Nanobody edits against a pectinesterase inhibitor domain

The binder covered a largely helical surface, with an adjoining loop, on a pectinesterase inhibitor domain-containing protein from Lamiales. That surface mixed nonpolar side chains with charged ones and exposed backbone groups. All structures, and all judgments of whether binding rose, fell or held steady, came from computation rather than measurement.

Target sequence: MAPNKFNYFYLTTLLLLLLVGQAQIPRAEARFAGVNPFCRTANYRRICTRMVNGASTQSDASVNAMRSALGLARRVRALVPLLRPAVVGLSPATQESILATCAEDFDGIADDLAVSIEALAANDIGTARSHLSGALRSDCKDAMKEFGADFPLNKFARHLSLQVDNCLAVLMQN

Starting nanobody: QVQLQESGGGLVQAGGSLRLSCAASGSISDSDVVGWYRQAPGKQREFVAISLGNIANYAGSVKGRFTISRDNAKNTVYLQMNSLEPEDTAVYYCNVFKDVELYWGQGTQVTVSA

In silico complex, binder last:
Amino acid sequence: MAPNKFNYFYLTTLLLLLLVGQAQIPRAEARFAGVNPFCRTANYRRICTRMVNGASTQSDASVNAMRSALGLARRVRALVPLLRPAVVGLSPATQESILATCAEDFDGIADDLAVSIEALAANDIGTARSHLSGALRSDCKDAMKEFGADFPLNKFARHLSLQVDNCLAVLMQN
Amino acid sequence: QVQLQESGGGLVQAGGSLRLSCAASGSISDSDVVGWYRQAPGKQREFVAISLGNIANYAGSVKGRFTISRDNAKNTVYLQMNSLEPEDTAVYYCNVFKDVELYWGQGTQVTVSA
Repeated sequence: MAPNKFNYFYLTTLLLLLLVGQAQIPRAEARFAGVNPFCRTANYRRICTRMVNGASTQSDASVNAMRSALGLARRVRALVPLLRPAVVGLSPATQESILATCAEDFDGIADDLAVSIEALAANDIGTARSHLSGALRSDCKDAMKEFGADFPLNKFARHLSLQVDNCLAVLMQN
Repeated sequence: QVQLQESGGGLVQAGGSLRLSCAASGSISDSDVVGWYRQAPGKQREFVAISLGNIANYAGSVKGRFTISRDNAKNTVYLQMNSLEPEDTAVYYCNVFKDVELYWGQGTQVTVSA
């Protein structure tokens, strides 16, 4: 039985609508191609999309992003011993002060991220936001700079700051 | 326990290039931190380069000239050194941070003549 002219007309019309729709994608929407919907306001959208790991709700996206940042904070904390060779030219008291400052800085960031995850589980967005803001600190970098030492962990600390910033963007979105 | 052995050092003229290798006796994975430090005569050991996964960081004095890399299948860490200057003269040490333990190599001498 030959194809119905009515069915052919609908099929052709559907194909044309699909082509026209794709051709008229606005430039603003195209700049978000490949970006998770919960990362639209993030400053670091590609990193944010990896952090949220395919989440389909804002709550899951926020938790996934915070867990990504928390994992990185714990890794950077574990690397603090690598700073000692960078400061051995300073007095022993100054060396210990810098290493302690760096340990406390990354421990504090990890603690703030852990508290933010627990606050979000309790629907306490204000506490989660407050602790994420507290995790945006650079005490270790500032201490290394104050004493003229190259900071071996600088890019790792920078990436951690980028991830914390993305956590705030995901949490505060709409 | 991981043992590290550097090679590829030597004498080079200013503006030249060298590639250092660091062979590890144990496995190296993307979760391990690898690095290079150096010590000039009469000076303290200083940071040169460090890498974790796809993130690398360099001392200001070597940024743009030096590149850290690794081949985990060969358990080897590399330092490509370009545009060498006399101030780069030092013993170069590799390190690996694995499972909360920090391992150092024995060092290889790099001498850059004016």

Each candidate was built on the parent sequence, the best design at that point, and compared with it. Edited positions belong to the binder, and numbering is sequential along each chain rather than by an antibody scheme.

The first candidate changed I to L at position 50 in CDR2 and F to W at position 97 in CDR3. I50 had rested on target F156, and F97 on target A78 and L79. The pair was predicted to leave the association essentially unaltered, so the parent stayed. L50 added target L82 and P152, and W97 added P81 and L82, but the wider coverage brought no net benefit.

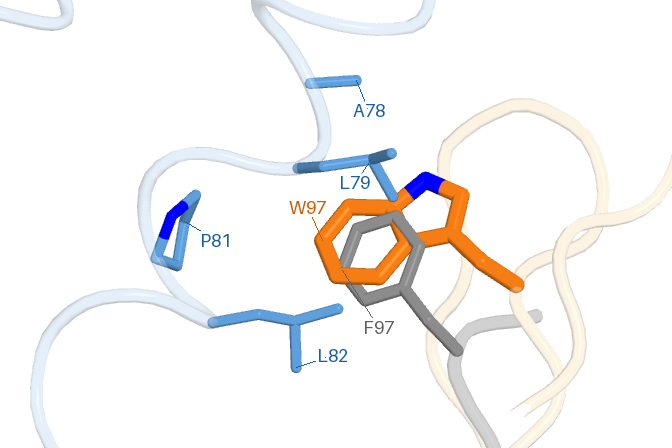
F to W at position 97 beside target A78, L79, P81 and L82, with the old side chain gray, the new one orange and target residues blue. Each close-up shows one of several predicted models, with close polar atoms joined by dashes; the description keeps to bonds found in a majority of the models.

Next came S to N at position 31 in CDR1 and S to D at position 51 in CDR2. S31 had a backbone hydrogen bond to target R75, and S51 grazed target F156. These edits were expected to weaken binding. Both contacts persisted, leaving the loss unexplained, though a charge beside a nonpolar patch may have been costly.

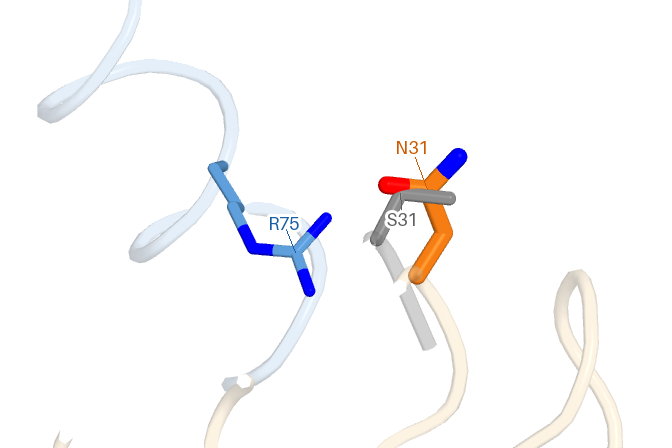
S to N at position 31, with target R75.

I to L at position 50 returned, now with V to G at position 100 in CDR3. I50 had lain against target F156, while V100 had no consistent partner. The binder was predicted to hold the target more firmly, and this became the parent. L50 bridged target L82, P152 and F156, binder W104 gained contact with L82, and G100 made no stable contact. Leucine's shape may have fitted better, or glycine may have relaxed the loop; neither edit was tested alone.

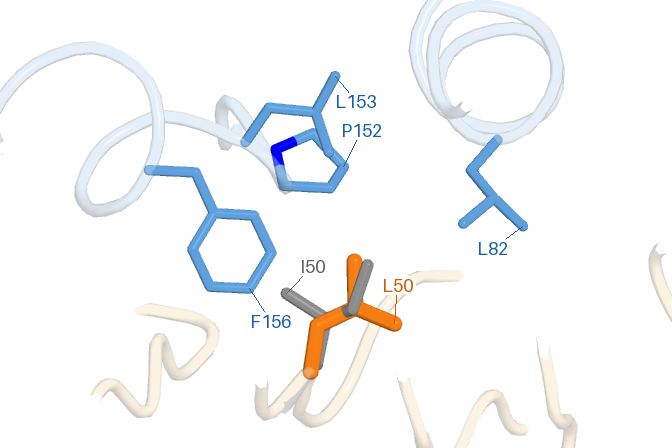
I to L at position 50, with target L82, P152, L153 and F156.

N to Y at position 57 replaced a CDR2 residue that hydrogen-bonded to the backbone of target F151 and P152 and leaned on K155. It was predicted to make a far poorer binder. The complex could not be modelled with confidence, but a bulky ring plausibly did not fit where a small amide had met the backbone.

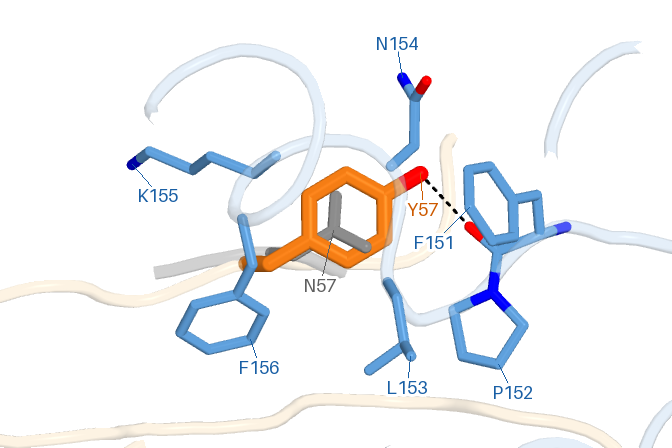
N to Y at position 57, with target residues F151 through F156.

I to P at position 55 altered a CDR2 side chain that lay across target K155, F156 and H159. Binding was expected to decrease. P55 kept only K155, and binder Y37 and W104 lost target L82. Proline probably lacked the reach of isoleucine and may have distorted the turn.

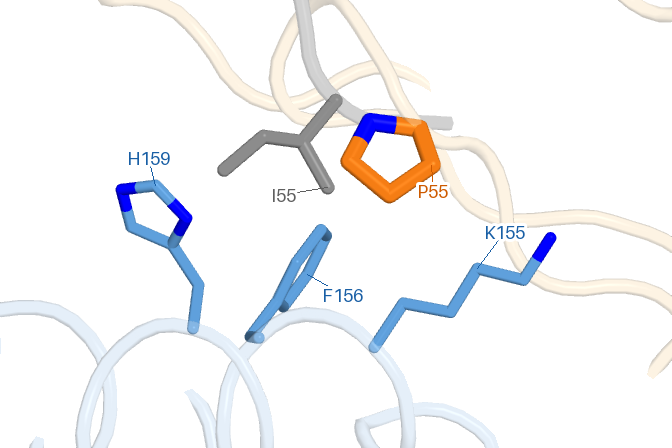
I to P at position 55, with target K155, F156 and H159.

Another candidate combined S to R at position 31 with D to I at position 32. In this parent S31 only brushed target R75, and D32 had no regular contact. The modelled association weakened. R31 made a backbone hydrogen bond to R75 and I32 skimmed it, while binder Y37 and W104 lost target L82. Adding a positive charge and removing a negative one near an arginine may have been unfavorable.

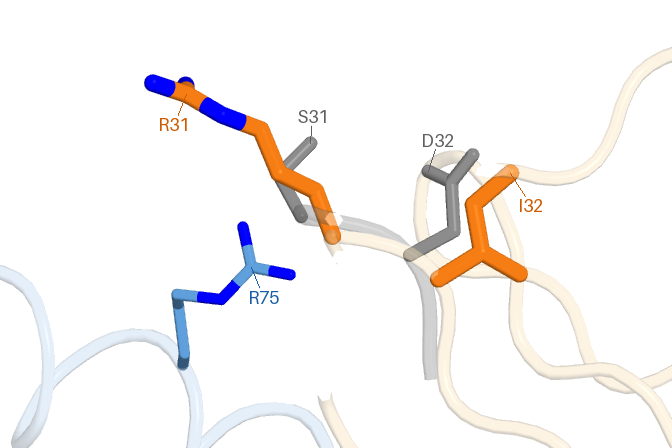
S to R at position 31 and D to I at position 32, with target R75.

S to W at position 31 put a large ring in place of the serine that brushed target R75. It was expected to leave binding about as it was, and the parent was retained. W31 lay against R75 and hydrogen-bonded to it through the backbone, suggesting that this edge tolerated bulk without rewarding it.

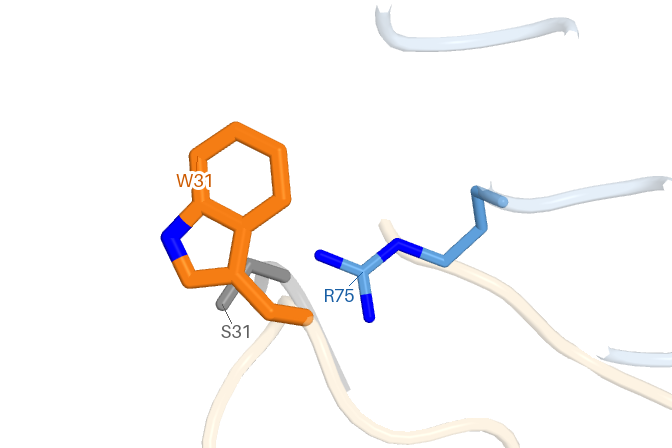
S to W at position 31, with target R75.

D to V at position 32, L to H at position 52 and I to S at position 55 came together. D32 had no stable partner, L52 rested on target F156, and I55 spanned target K155, F156 and H159. The binder was predicted to hold the target less firmly. V32 stayed clear, and H52 and S55 touched only F156. Binder Y37 and W104 lost target L82, although Q44, A56 and W104 found new contacts. Reduced nonpolar cover at position 55 was a plausible contributor.

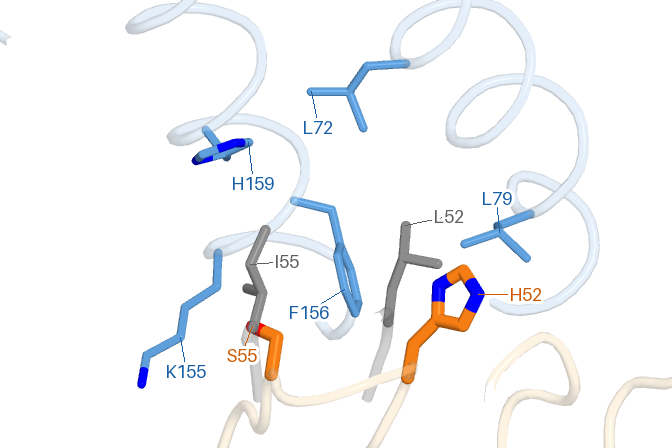
L to H at position 52 and I to S at position 55, with target L72, L79, K155, F156 and H159.

V to M at position 33 lengthened a CDR1 side chain that sat on target L79. The prediction was a poorer binder. M33 kept L79 and reached target F156, so crowding, or the cost of ordering a flexible chain, may have outweighed the extra contact.

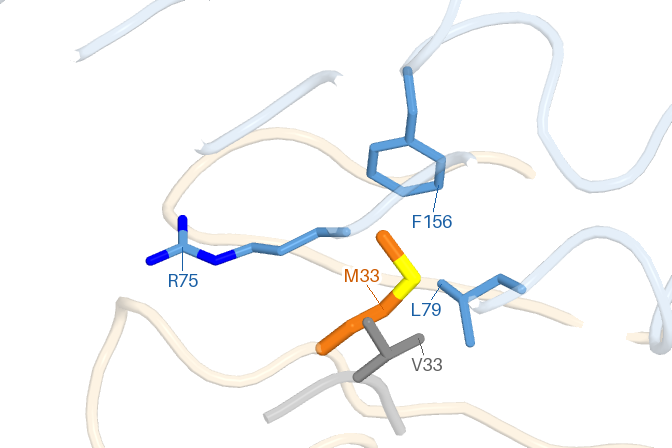
V to M at position 33, with target R75, L79 and F156.

N to D at position 95 changed a CDR3 residue in light contact with target L82. Binding was expected to fall. D95 still grazed L82 and binder A56 gained a backbone hydrogen bond to target K155, but binder Y37 and W104 lost L82. Since the two side chains are similar in shape, partly burying a charge was the likely cost.

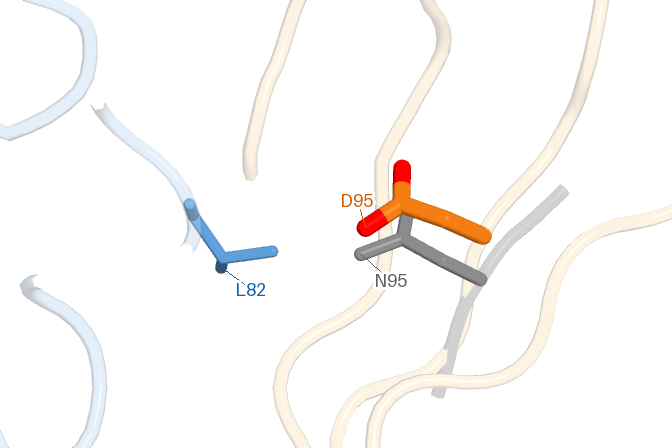
N to D at position 95, with target L82.

The next candidate carried V to I at position 33, I to F at position 55 and A to P at position 59. V33 had touched target L79, I55 had covered K155, F156 and H159, and A59 had skimmed D150. The predicted association was much weaker. No reliable complex emerged, so added bulk could not be separated from proline's constraint on the backbone.

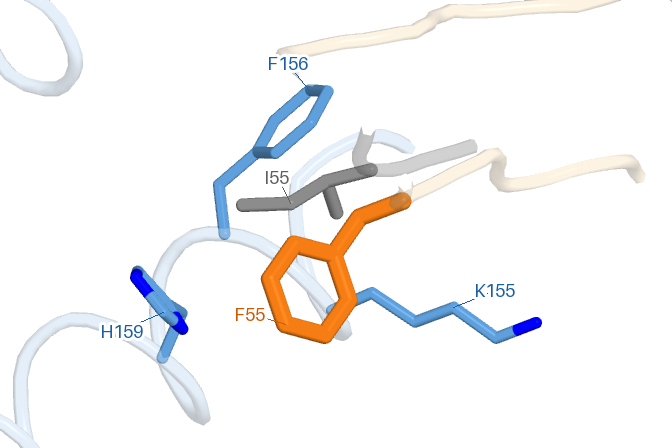
I to F at position 55, with target K155, F156 and H159.

S to Y at position 31, A to W at position 56 and L to K at position 102 were tried together. S31 and A56 had lightly touched target R75 and K155, respectively, and L102 had rested on target L82. The edits were expected to weaken binding greatly, and the binder's placement was uncertain. Because position 31 had tolerated tryptophan, bulk at 56 or a charge against L82 seemed likelier causes.

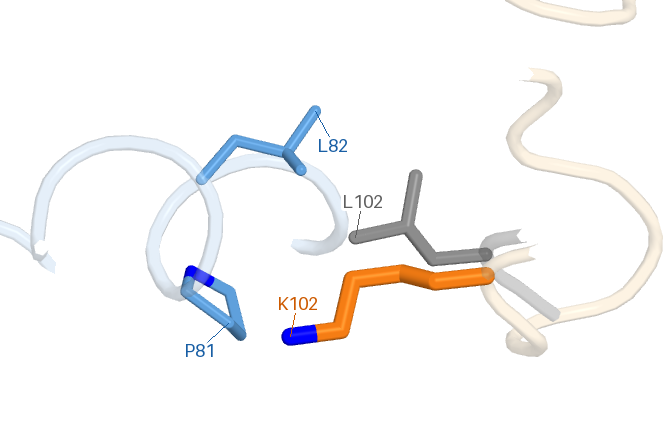
L to K at position 102, with target P81 and L82.

S to V at position 51 replaced the serine that grazed target F156. The binder was predicted to hold the target more firmly and became the parent. V51 itself still only grazed F156, but binder V33 now reached that ring. Binder N57 settled against target P152 and exchanged its hydrogen bond to the F151 backbone for one to the K155 backbone. Valine favors strand conformations and probably acted indirectly by steadying CDR2.

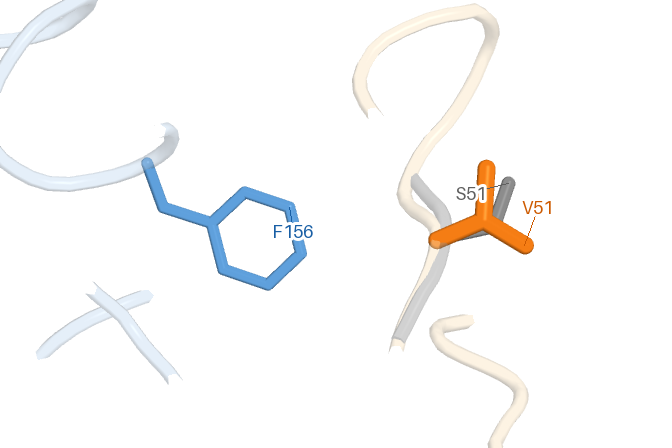
S to V at position 51, with target F156.

V to I at position 33, I to A at position 55 and A to P at position 56 followed. V33 had touched target L79 and F156, I55 had spanned K155, F156 and H159, and A56 had a backbone hydrogen bond to K155. The result was a far poorer predicted binder. P56 kept that bond, but I33 lost F156, A55 scarcely reached it, and binder N57 reverted to its earlier contacts. Thinner cover over F156 probably contributed.

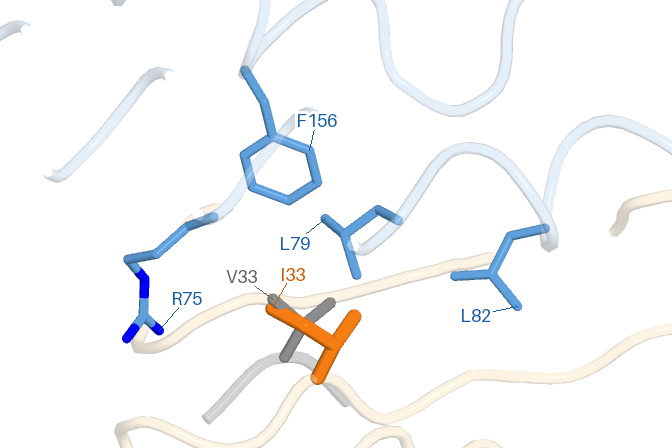
V to I at position 33, with target R75, L79, L82 and F156.

L to V at position 50 shortened the side chain bridging target L82, P152 and F156. Binding was expected to decrease. V50 retained only P152, and binder V33, Y37 and Q44 shifted partners. Valine was apparently too short to fill the space among those nonpolar residues.

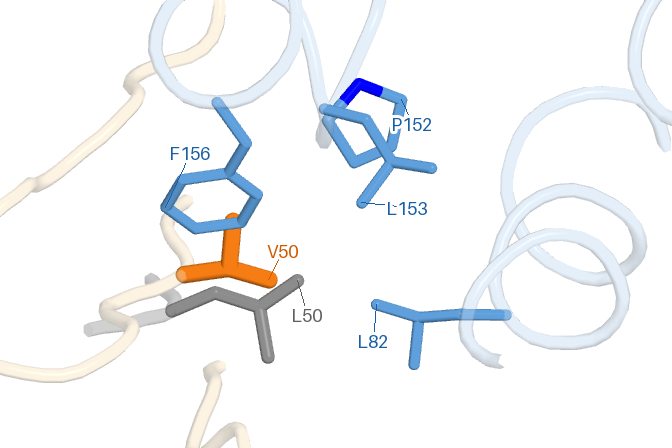
L to V at position 50, with target L82, P152, L153 and F156.

N to S at position 57 changed a residue that lay against target P152 and K155 and hydrogen-bonded to the backbone of both. The modelled association was about the same, so asparagine stayed. S57 kept the P152 bond and the contact with K155, though binder V33 lost target F156 and Y37 lost L82. A small polar group appeared sufficient here.

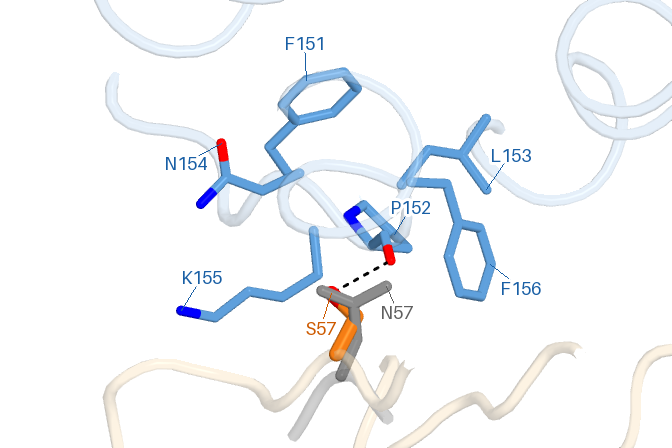
N to S at position 57, with target residues F151 through F156.

One candidate joined L to W at position 52, N to M at position 95 and F to M at position 97. L52 had rested on target F156, N95 had grazed L82, and F97 had covered A78 and L79. The set was expected to weaken binding. W52 added target L72 and H159, M95 pressed on L82, and M97 kept the old partners, but binder L50 lost L82. The added bulk may have displaced better packing.

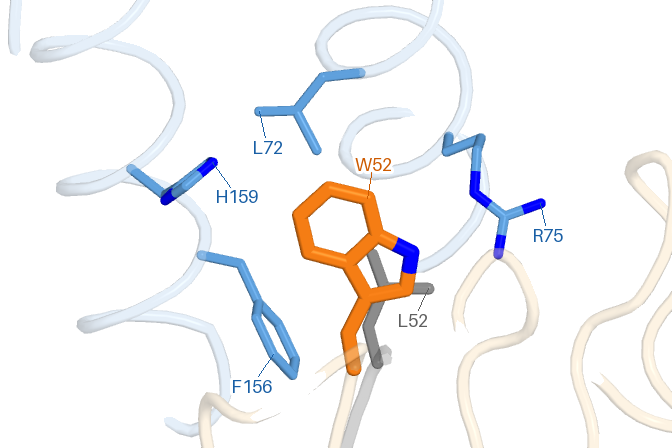
L to W at position 52, with target L72, R75, F156 and H159.

S to T at position 31, V to A at position 33 and L to S at position 52 were then combined. S31 had a backbone hydrogen bond to target R75, V33 touched L79 and F156, and L52 rested on F156. The binder was predicted to hold the target much more firmly and became the parent. T31 had no lasting contact, A33 only grazed L79 and L82, and S52 still met F156. Binder F47 gained target D150, F97 gained P81, and N57 regained the F151 backbone bond, while Y37 lost L82 and Q44 lost V88. Smaller side chains may have let the binder seat better, although no edit was isolated.

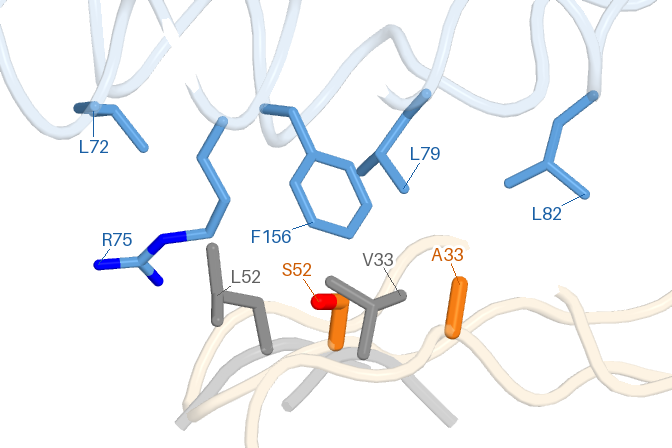
L to S at position 52 and V to A at position 33, with target L72, R75, L79, L82 and F156.

That candidate was the best overall, with a confidently modelled interface and far stronger predicted binding than the start. It carried T31, A33, L50, V51, S52 and G100.

Final nanobody: QVQLQESGGGLVQAGGSLRLSCAASGSISDTDAVGWYRQAPGKQREFVALVSGNIANYAGSVKGRFTISRDNAKNTVYLQMNSLEPEDTAVYYCNVFKDGELYWGQGTQVTVSA

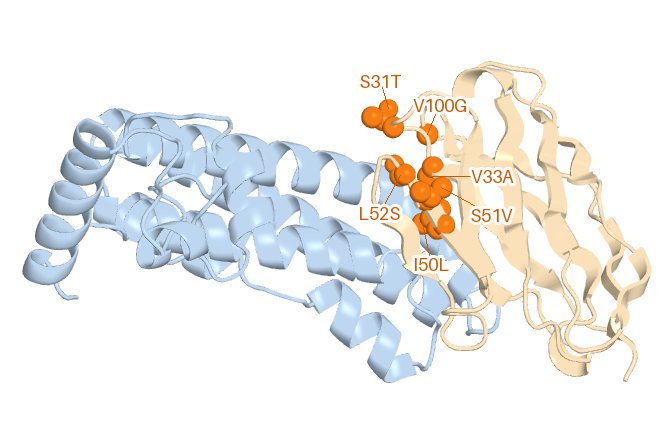
The final complex, with the target pale blue, the binder pale orange and side chains that differ from the start as orange spheres.

The predictions favored well-fitted nonpolar cover over sheer contact area. They favored leucine at binder position 50 to bridge target L82, P152 and F156, isoleucine at 55 across target K155, F156 and H159, and valine at 51, probably as support. Position 57 suited a small polar residue, asparagine or serine, able to hydrogen-bond to the target backbone at P152. Small residues at 33 and 52 were favored as part of a combined change, and the bond from position 31 to target R75 appeared dispensable.

The rest of the final interface was mostly aromatic or aliphatic. Binder F97 covered target L79, P81 and L82, F47 met D150 and P152, and Y37, L102 and W104 gathered on P85, with Y37 also hydrogen-bonding to the A86 backbone. Like charges remained between binder E46 and target D150 and between binder K63 and target K155, and neither was tested.

The predictions argued against methionine at binder position 33, a shorter side chain at 50, proline at 55, tyrosine at 57 and aspartate at 95. Less directly, they discouraged large rings at 52, 55 and 56, small residues at 55, and new charges facing the target's nonpolar patch around L82 and F156.